Substitutions in an antibody Fv against Echinococcus granulosus fatty acid-binding protein homolog 1

The starting design is an antibody Fv that sits against a helical region and neighboring loops of fatty acid-binding protein homolog 1 from Echinococcus granulosus. Every structure and change in binding described here is computed, and none is measured.

Target: MEAFLGTWKMEKSEGFDKIMERLGVDFVTRKMGNLVKPNLIVTDLGGGKYKMRSESTFKTTECSFKLGEKFKEVTPDSREVASLITVENGVMKHEQDDKTKVTYIERVVEGNELKATVKVDEVVCVRTYSKVA

Starting design: VH: EVQLVESGGGLVQPGRSLRLSCTASGFTFSSYIMDWVRQAPGKGLEWVAEILTPEFDGHTEYAESVKGRFTISRDDSKSIVYLQMNSLRTEDTALYYCTRLDVKSGFRDSYSYFDVWGKGTTVTVSS VL: DIQMTQSPSSVSASVGDRVTITCRASQSVLGYLNWYQQKPGKAPKLLIYKTSNLESGVPSRFSGSGSGTDFTLTISSLQPEDFASYFCQQTFYEPYTFGGGTKVEME

Predicted structure:
Amino acid sequence: MEAFLGTWKMEKSEGFDKIMERLGVDFVTRKMGNLVKPNLIVTDLGGGKYKMRSESTFKTTECSFKLGEKFKEVTPDSREVASLITVENGVMKHEQDDKTKVTYIERVVEGNELKATVKVDEVVCVRTYSKVA
Amino acid sequence: EVQLVESGGGLVQPGRSLRLSCTASGFTFSSYIMDWVRQAPGKGLEWVAEILTPEFDGHTEYAESVKGRFTISRDDSKSIVYLQMNSLRTEDTALYYCTRLDVKSGFRDSYSYFDVWGKGTTVTVSS
Amino acid sequence: DIQMTQSPSSVSASVGDRVTITCRASQSVLGYLNWYQQKPGKAPKLLIYKTSNLESGVPSRFSGSGSGTDFTLTISSLQPEDFASYFCQQTFYEPYTFGGGTKVEME
């Protein structure tokens, strides 16, 4: 978790429209979602608890969790999902289960770059962030 | 009272240009996505163009049939949305409605609909 | 583009009749379907959003149902003010597309 802590600015997002479409998000909301570049903020709350927050002028979401423990999460598109976050070999693995589809997110930090790979079925999105000083 | 009032329609020859205006009142104009929808005589409704709020830098989208010829724009200080129509064709003949798009979160999903419509302004393209 | 096929194109009915209008999408739009009413010489007015939700002020005699590709608008007991044209609209895919309309007229 240490490598993931901090504030991350989104620089690039490829394929997010197709992820949102696969998840059943309507056209205008997908268009808005593709135009925003939310910051990702990962905070250590102590006691093995963490907070992950996505901030934009359009929508802000956050969740608190412990590694390896399932928790409830509300996605930016307002779905309530059952989530699980683990860290294995430097890879943060994040699952979101809305009872019809599972979204898999893998986050990797390399230097000052965080890369998030989002998958639903065969559909893939890659999001790239840079660390804010 | 929420109102949309279109103006600028008329009779024009093919290949000419026309600019439509839509004056909005009774709501916070800059918070709403605005659209143009047209209805050809005796026909159904066809979406034409959309402009997002200033929060999204006024991002625009167009129906394929008008892309490259029509331009939607907004002046938030005057609460006006415009449709600049260039290279007009006979198939552009229609009653043009200004519409407000409402985007709401439901208990599970976001959804959208045109909740306010103007009375429309008629554009006739004929030689 | 997603094609929206409405049927019937017109119906003659009397006050008190039950009227059913159908709308078919060329591919699934999930539940992202709206219904509008348009009276002669007037702009369209929203009746139902997201398949089955009544807009504020819409009488309970209007109802919507369906999913995926097949949708229905029902007027349980037609009133004099309900003689109008009705249009469906999908919002899942760009561009937004509308059905061709159904005219409900007095017998």
């Amino acid at each position: 978790m240490e490598a993931f802590l901090g504030t991350w600015k989104m620089e690039k997002s490829e394929g997010f429209d197709k992820i949102m479409e696969r998840l059943g998000v309507d056209f205008v909301t997908r268009k808005m979602g593709n135009l925003v570049k939310p910051n990702l903020i990962v905070t250590d709350l102590g006691g093995g608890k963490y907070k992950m927050r996505s901030e934009s002028t359009f929508k802000t979401t956050e969740c608190s969790f412990k590694l390896g423990e399932k928790f409830k999460e509300v996605t930016p598109d307002s779905r309530e999902v059952a989530s699980l976050i683990t860290v294995e070999n430097g890879v943060m693995k994040h699952e979101q289960d809305d009872k019809t589809k599972v979204t898999y997110i893998e986050r990797v930090v390399e230097g000052n770059e965080l890369k998030a790979t989002v998958k639903v079925d065969e559909v893939v999105c890659v999001r790239t962030y840079s660390k804010v000083a | 009272e929420v109102q949309l009032v279109e103006s600028g329609g008329g009779l024009v020859q093919p290949g000419r240009s026309l600019r439509l205006s839509c004056t909005a009142s009774g709501f916070t104009f800059s918070s709403y996505i605005m659209d143009w929808v047209r209805q050809a005589p005796g026909k159904g409704l066809e979406w034409v163009a959309e402009i997002l709020t200033p929060e999204f830098d006024g991002h625009t989208e167009y129906a394929e049939s008008v892309k490259g010829r029509f331009t939607i724009s907004r002046d938030d200080s005057k609460s006006i949305v415009y449709l600049q129509m260039n290279s007009l064709r006979t198939e552009d003949t229609a009653l043009y409605y200004c519409t407000r798009l409402d985007v709401k979160s439901g208990f599970r999903d976001s959804y959208s609909y045109f909740d306010v419509w103007g009375k429309g302004t008629t554009v006739t393209v004929s030689s | 583009d997603i094609q929206m096929t409405q049927s019937p194109s017109s119906v003659s009915a009397s006050v008190g009749d039950r009227v059913t209008i159908t709308c078919r999408a060329s591919q699934s739009v999930l539940g992202y379907l709206n219904w509008y009413q348009q009276k002669p010489g007037k702009a369209p007015k929203l009746l139902i959003y997201k398949t089955s939700n009544l807009e504020s002020g819409v009488p309970s005699r209007f109802s919507g149902s369906g999913s995926g590709t097949d949708f229905t608008l029902t007027i349980s007991s037609l009133q004099p003010e309900d003689f109008a044209s009705y249009f469906c609209q999908q919002t899942f895919y760009e561009p937004y597309t509308f059905g061709g309309g159904t005219k409900v007229e007095m017998e």

Numbering runs sequentially along each chain. Heavy-chain F56, in CDR-H2, rests on a hydrophobic patch formed by target M32, L35, V36 and F58. Heavy-chain E50 makes a salt bridge with target K31, which also meets heavy-chain L52, H59 and E61. In CDR-H3, heavy-chain L101 and V103 cover target V28. Light-chain Y32 hydrogen-bonds to the backbone of target G24, while CDR-L3 gathers around target F27. Each variant is made from, and compared with, the best design so far, called the parent sequence.

Variant 1. Heavy-chain F56->T + heavy-chain V103->E + light-chain E94->W ranks far worse. The complex cannot be modelled reliably, so the new contacts are unknown. Removing a ring from the hydrophobic patch and placing a charge where valine met target V28 and M32 are both plausible costs, as is extra bulk beside target F27.

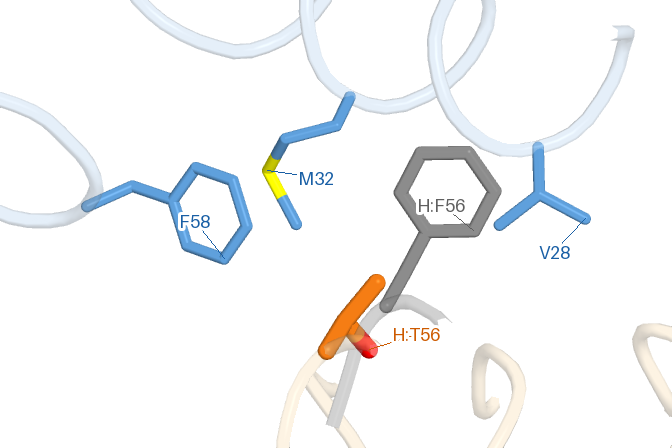
Heavy-chain F56->T near target V28, M32 and F58, with the old binder laid onto the new pose, the old side chain gray, the new one orange and target residues blue. The close-ups each come from a single predicted structure, whose polar contacts are dashed; some don't hold up in repeat predictions, and the text doesn't count them.

Variant 2. With heavy-chain K104->G + G106->D + R108->H + light-chain Y32->H, predicted affinity decreases slightly. In CDR-H3, previously marginal positions engage: heavy-chain D106 forms a salt bridge with target K59, and heavy-chain H108 bonds backbone to backbone with target D77. Losses elsewhere may offset this, including the contact between heavy-chain F56 and target V36.

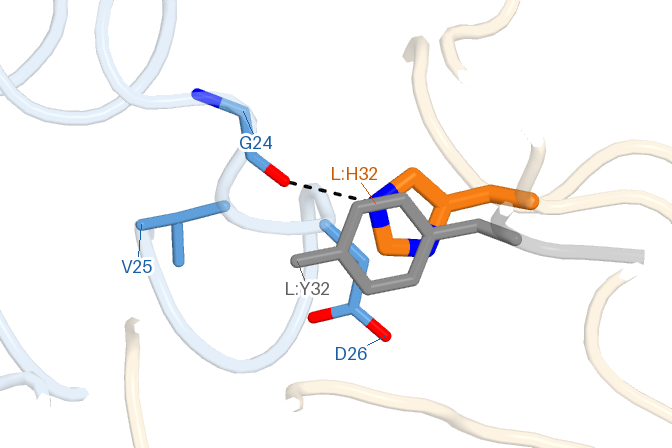
Light-chain Y32->H beside target G24, V25 and D26.

Variant 3. Light-chain Y32->H alone leaves the ranking essentially unchanged. In CDR-L1, histidine keeps tyrosine's hydrogen bond to the target G24 backbone and its contact with target D26, giving up the packing against G24. A smaller polar ring appears sufficient here.

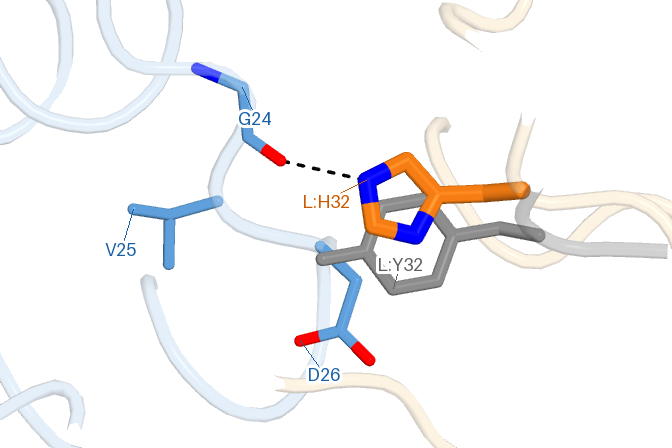
Light-chain Y32->H with target G24, V25 and D26.

Variant 4. Heavy-chain I33->V + S105->F + G106->D + light-chain Y32->H ranks level with the parent sequence. Heavy-chain F105 lies against target S78, which serine only grazed, while heavy-chain V33 and D106 stay peripheral. Heavy-chain F107 gains a backbone hydrogen bond with target E80, but light-chain F92 loses its own with target F27, so the changes may cancel.

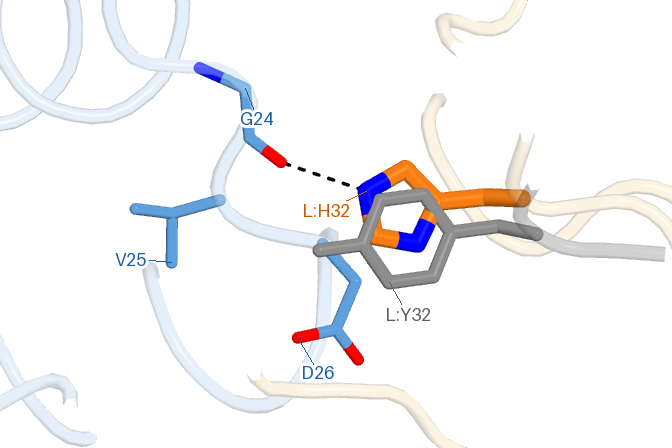
Target G24, V25 and D26 around light-chain Y32->H.

Variant 5. Heavy-chain L52->M + S105->K + light-chain Y93->K is computed to be unfavorable. The methionine keeps leucine's contact with target K31 and reaches target L35, and light-chain K93 gains a salt bridge with target E21. However, heavy-chain K105, while hydrogen-bonding to target S78, sits close to target K59. Repulsion between these lysines may outweigh the gains.

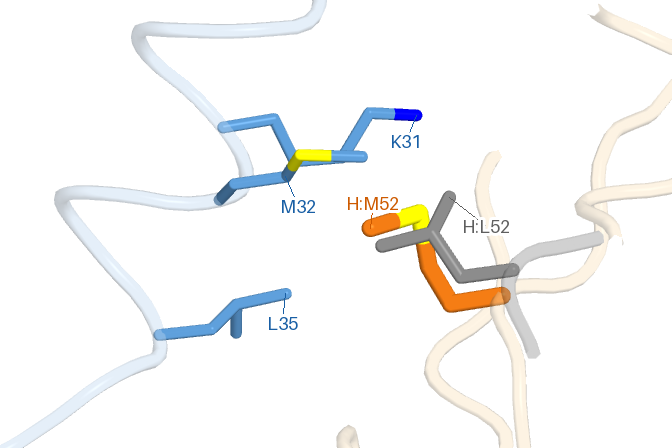
Heavy-chain L52->M beside target K31, M32 and L35.

Variant 6. Heavy-chain E55->Y leaves predicted affinity about the same. Like glutamate, this CDR-H2 tyrosine touches target F58 and hydrogen-bonds to its backbone. It also adds packing and a hydrogen bond with target T57, showing that extra contacts need not raise the ranking.

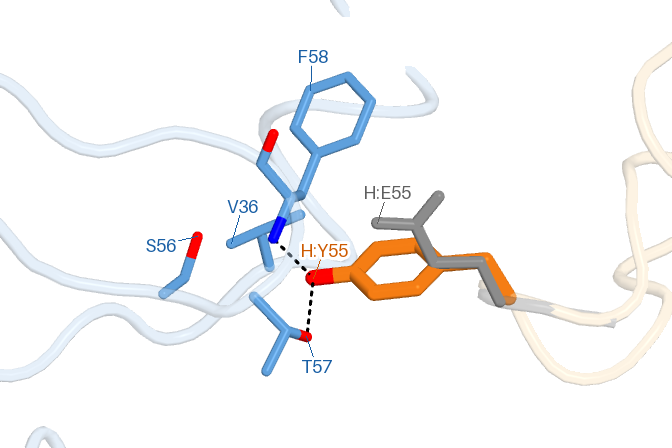
Heavy-chain E55->Y near target V36, S56, T57 and F58.

Variant 7. With heavy-chain F56->V + light-chain Y32->R + Y93->K, the modelled interface deteriorates sharply. No dependable placement emerges. Valine may be too small for the patch that phenylalanine covered, and a flexible arginine may poorly replace the ring beside target G24 and D26, but the effects cannot be separated.

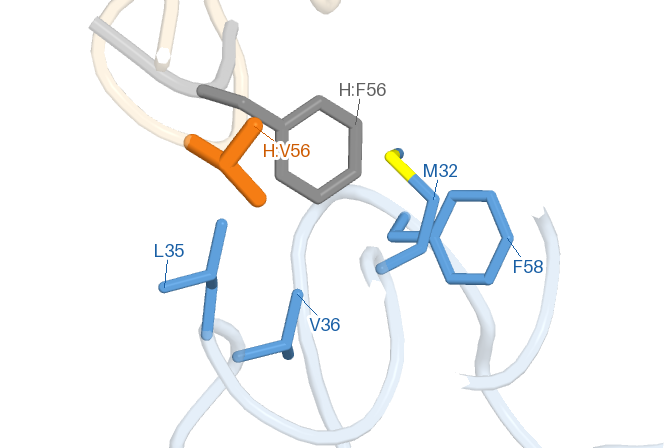
Heavy-chain F56->V with target M32, L35, V36 and F58.

Variant 8. Heavy-chain L52->Q + E55->W + light-chain T91->K ranks far below the parent sequence. The structure is too uncertain to interpret. The replaced residues met target K31, F58 and F27, respectively. One possibility is that a long, charged lysine disturbs the close backbone pairing between CDR-L3 and target F27.

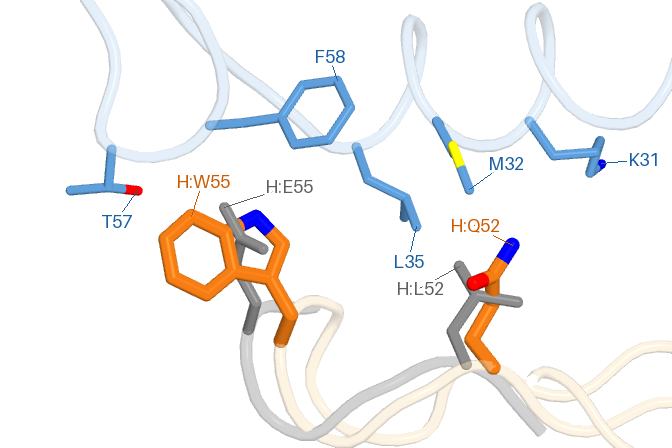
Heavy-chain E55->W + L52->Q near target K31, M32, L35, T57 and F58.

Variant 9. For heavy-chain F107->S + light-chain L30->V + Y32->H + T91->V, predicted affinity increases slightly, and this becomes the parent sequence. The light-chain replacements preserve their main contacts with target G24, D26 and F27, and heavy-chain S107 remains peripheral. Nearby, heavy-chain S110 gains hydrogen bonds to target D26 and T29, and heavy-chain D109 pairs its backbone with that of target S78. CDR-H3 may be settling better, though no single substitution can be credited.

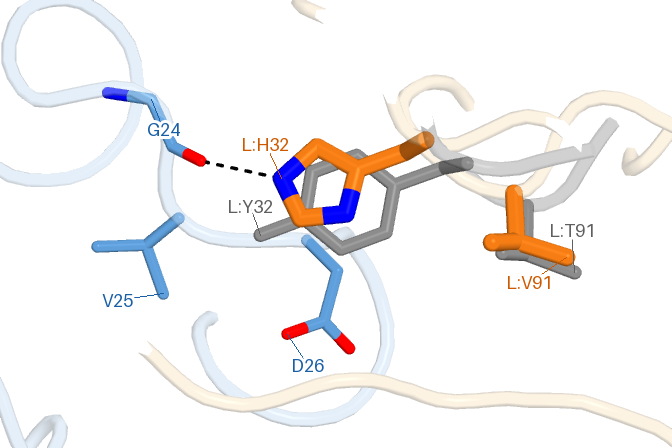
Light-chain Y32->H + T91->V with target G24, V25 and D26.

Variant 10. Heavy-chain G58->Y + S105->F + R108->H is computed to be neutral. The tyrosine finds no lasting contact. Heavy-chain F105 exchanges serine's hydrogen bond to target S78 for packing against target F58 and S78. The histidine meets target E80, whereas arginine sat near the like-charged target K99. These apparent gains may be offset as heavy-chain H59 leaves target K31 and heavy-chain D109 loses its backbone bond.

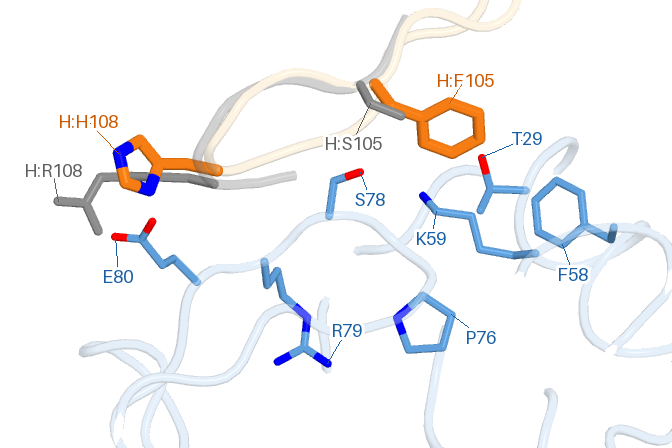
Heavy-chain S105->F + R108->H near target F58, K59, S78, R79 and E80.

Variant 11. Heavy-chain L101->M makes no appreciable difference to the ranking. Methionine covers target V28 as leucine does, suggesting that either medium-sized hydrophobic side chain suits this nonpolar spot.

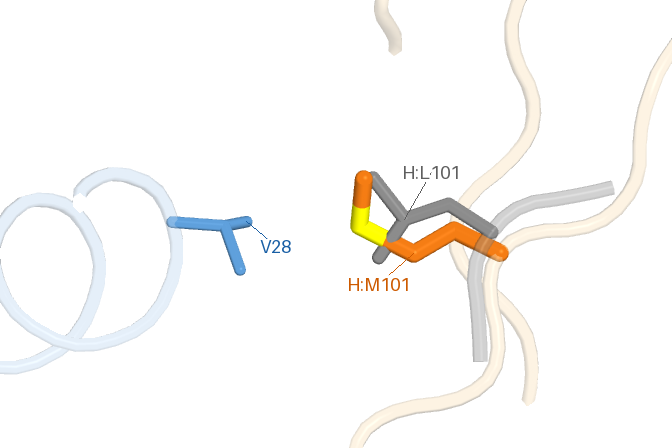
Heavy-chain L101->M beside target V28.

Variant 12. With heavy-chain E55->L + S105->F + light-chain E94->G, the modelled interface improves, and all three are carried forward. Heavy-chain L55 contacts target T57 instead of F58, heavy-chain F105 replaces a hydrogen bond to target S78 with packing, and light-chain G94 largely withdraws from target F27. These contacts do not readily explain the gain. Removing glutamates that lack salt bridges may reduce the cost of shedding water, while earlier combinations containing heavy-chain F105 were neutral.

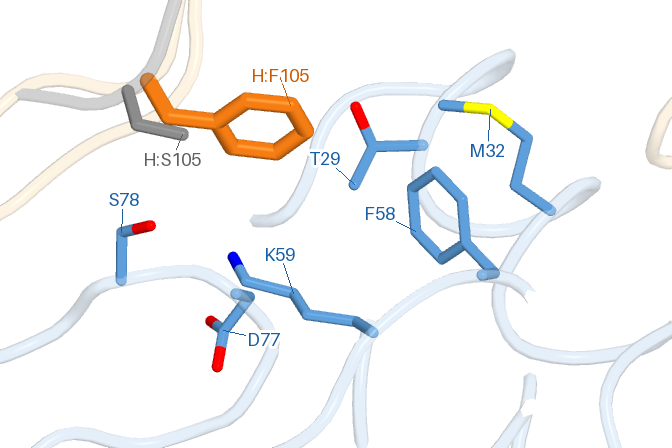
Heavy-chain S105->F among target T29, M32, F58, K59, D77 and S78.

Variant 13. Heavy-chain I33->V + D57->G + R108->H + light-chain E55->Q ranks alongside the parent sequence. Heavy-chain V33, in CDR-H1, meets target V28 more fully, heavy-chain H108 only skims target S78 to E80, and the other two positions make no sustained contact. Heavy-chain E50, L52 and H59 lose interactions with target K31, including the salt bridge. The contacts leave unclear why this carries no evident penalty.

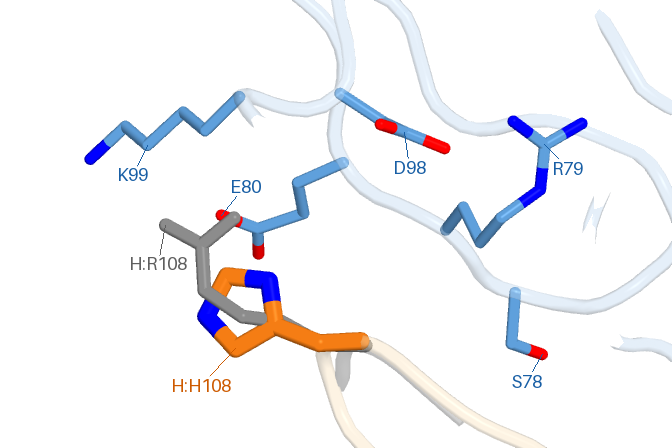
Heavy-chain R108->H near target S78, R79, E80, D98 and K99.

Variant 14. Predicted affinity for heavy-chain E50->Y + F56->V + D109->S + light-chain G94->N decreases. Heavy-chain Y50 trades the salt bridge with target K31 for contact with target F27, which light-chain N94 also meets. Heavy-chain V56 retains target M32 and L35 but no longer reaches V36 or F58, while heavy-chain S109 stays marginal. Lost charge pairing and reduced hydrophobic coverage are the likeliest causes.

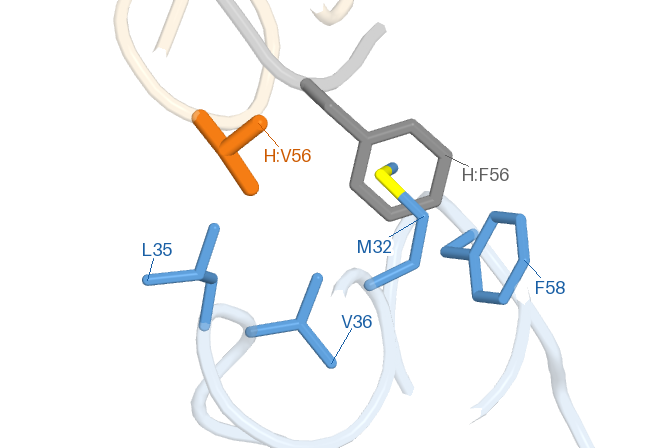
Heavy-chain F56->V beside target M32, L35, V36 and F58.

Variant 15. Heavy-chain D109->G is computed to be favorable and joins the parent sequence. Like aspartate, glycine only brushes the target around D77 and S78, but its CDR-H3 neighbors gain contacts. Heavy-chain F105 reaches target D77, the heavy-chain G106 backbone hydrogen-bonds to target S78, and heavy-chain S107 meets target E80. Glycine's flexibility may let the loop fit more closely, and removing a negative charge near target D77 may help too.

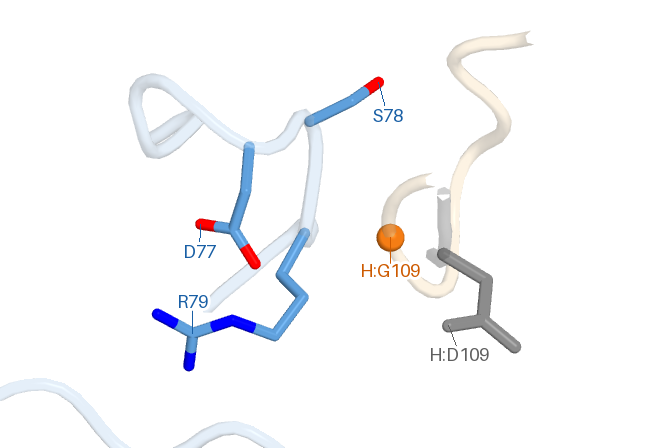
Heavy-chain D109->G with target D77, S78 and R79.

Variant 16. Heavy-chain L52->Q + F56->E + S110->N ranks worse and is not kept. Heavy-chain Q52 loosens the contact with target K31, and heavy-chain E56 scarcely engages the hydrophobic patch, probably a poor setting for a carboxylate. Heavy-chain N110 keeps hydrogen bonds to target T29 and D77 but exchanges target D26 for S78. The salt bridge from heavy-chain E61 to target K31 also disappears.

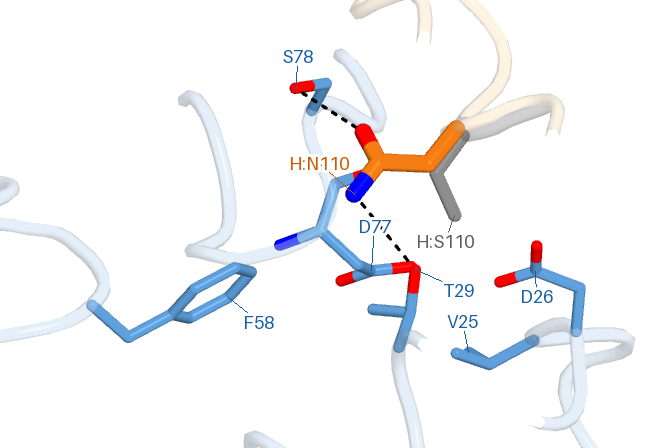
Heavy-chain S110->N near target D26, T29, D77 and S78.

Variant 15 is the best design overall and ranks far better than the start. It carries heavy-chain E55->L + S105->F + F107->S + D109->G and light-chain L30->V + Y32->H + T91->V + E94->G, and its interface is predicted with confidence.

Final design: VH: EVQLVESGGGLVQPGRSLRLSCTASGFTFSSYIMDWVRQAPGKGLEWVAEILTPLFDGHTEYAESVKGRFTISRDDSKSIVYLQMNSLRTEDTALYYCTRLDVKFGSRGSYSYFDVWGKGTTVTVSS VL: DIQMTQSPSSVSASVGDRVTITCRASQSVVGHLNWYQQKPGKAPKLLIYKTSNLESGVPSRFSGSGSGTDFTLTISSLQPEDFASYFCQQVFYGPYTFGGGTKVEME

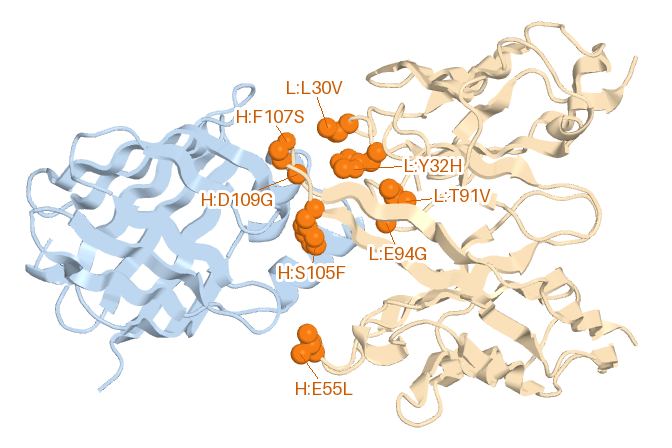
The whole final complex, with the target pale blue, the binder pale orange and side chains that differ from the start as orange spheres.

Against this target, the predictions favor hydrophobic cover for the helical surface: an aromatic ring at heavy-chain 56 spanning target M32, L35, V36 and F58, and leucine or methionine at heavy-chain 101 over target V28. Target K31 is best partnered by acidic heavy-chain E50 and E61, with heavy-chain L52 and H59 alongside. Every variant replacing heavy-chain F56 or L52 ranks worse, although neither is ever changed alone.

Around target G24 to F27, the models favor backbone hydrogen bonds, supported by tyrosine or histidine at light-chain 32, compact threonine or valine at light-chain 91, and light-chain F92. Small polar heavy-chain S110 and S112 bond to target D26. Toward target D77 to E80, the preferred CDR-H3 combines heavy-chain F105 with small residues at 106, 107 and 109, and glycine at 109 is the only substitution shown to help by itself.

The predictions argue against small or charged residues at heavy-chain 56, positive charge beside target K59, and lysine at light-chain 91, with the caution that each warning comes from combined substitutions.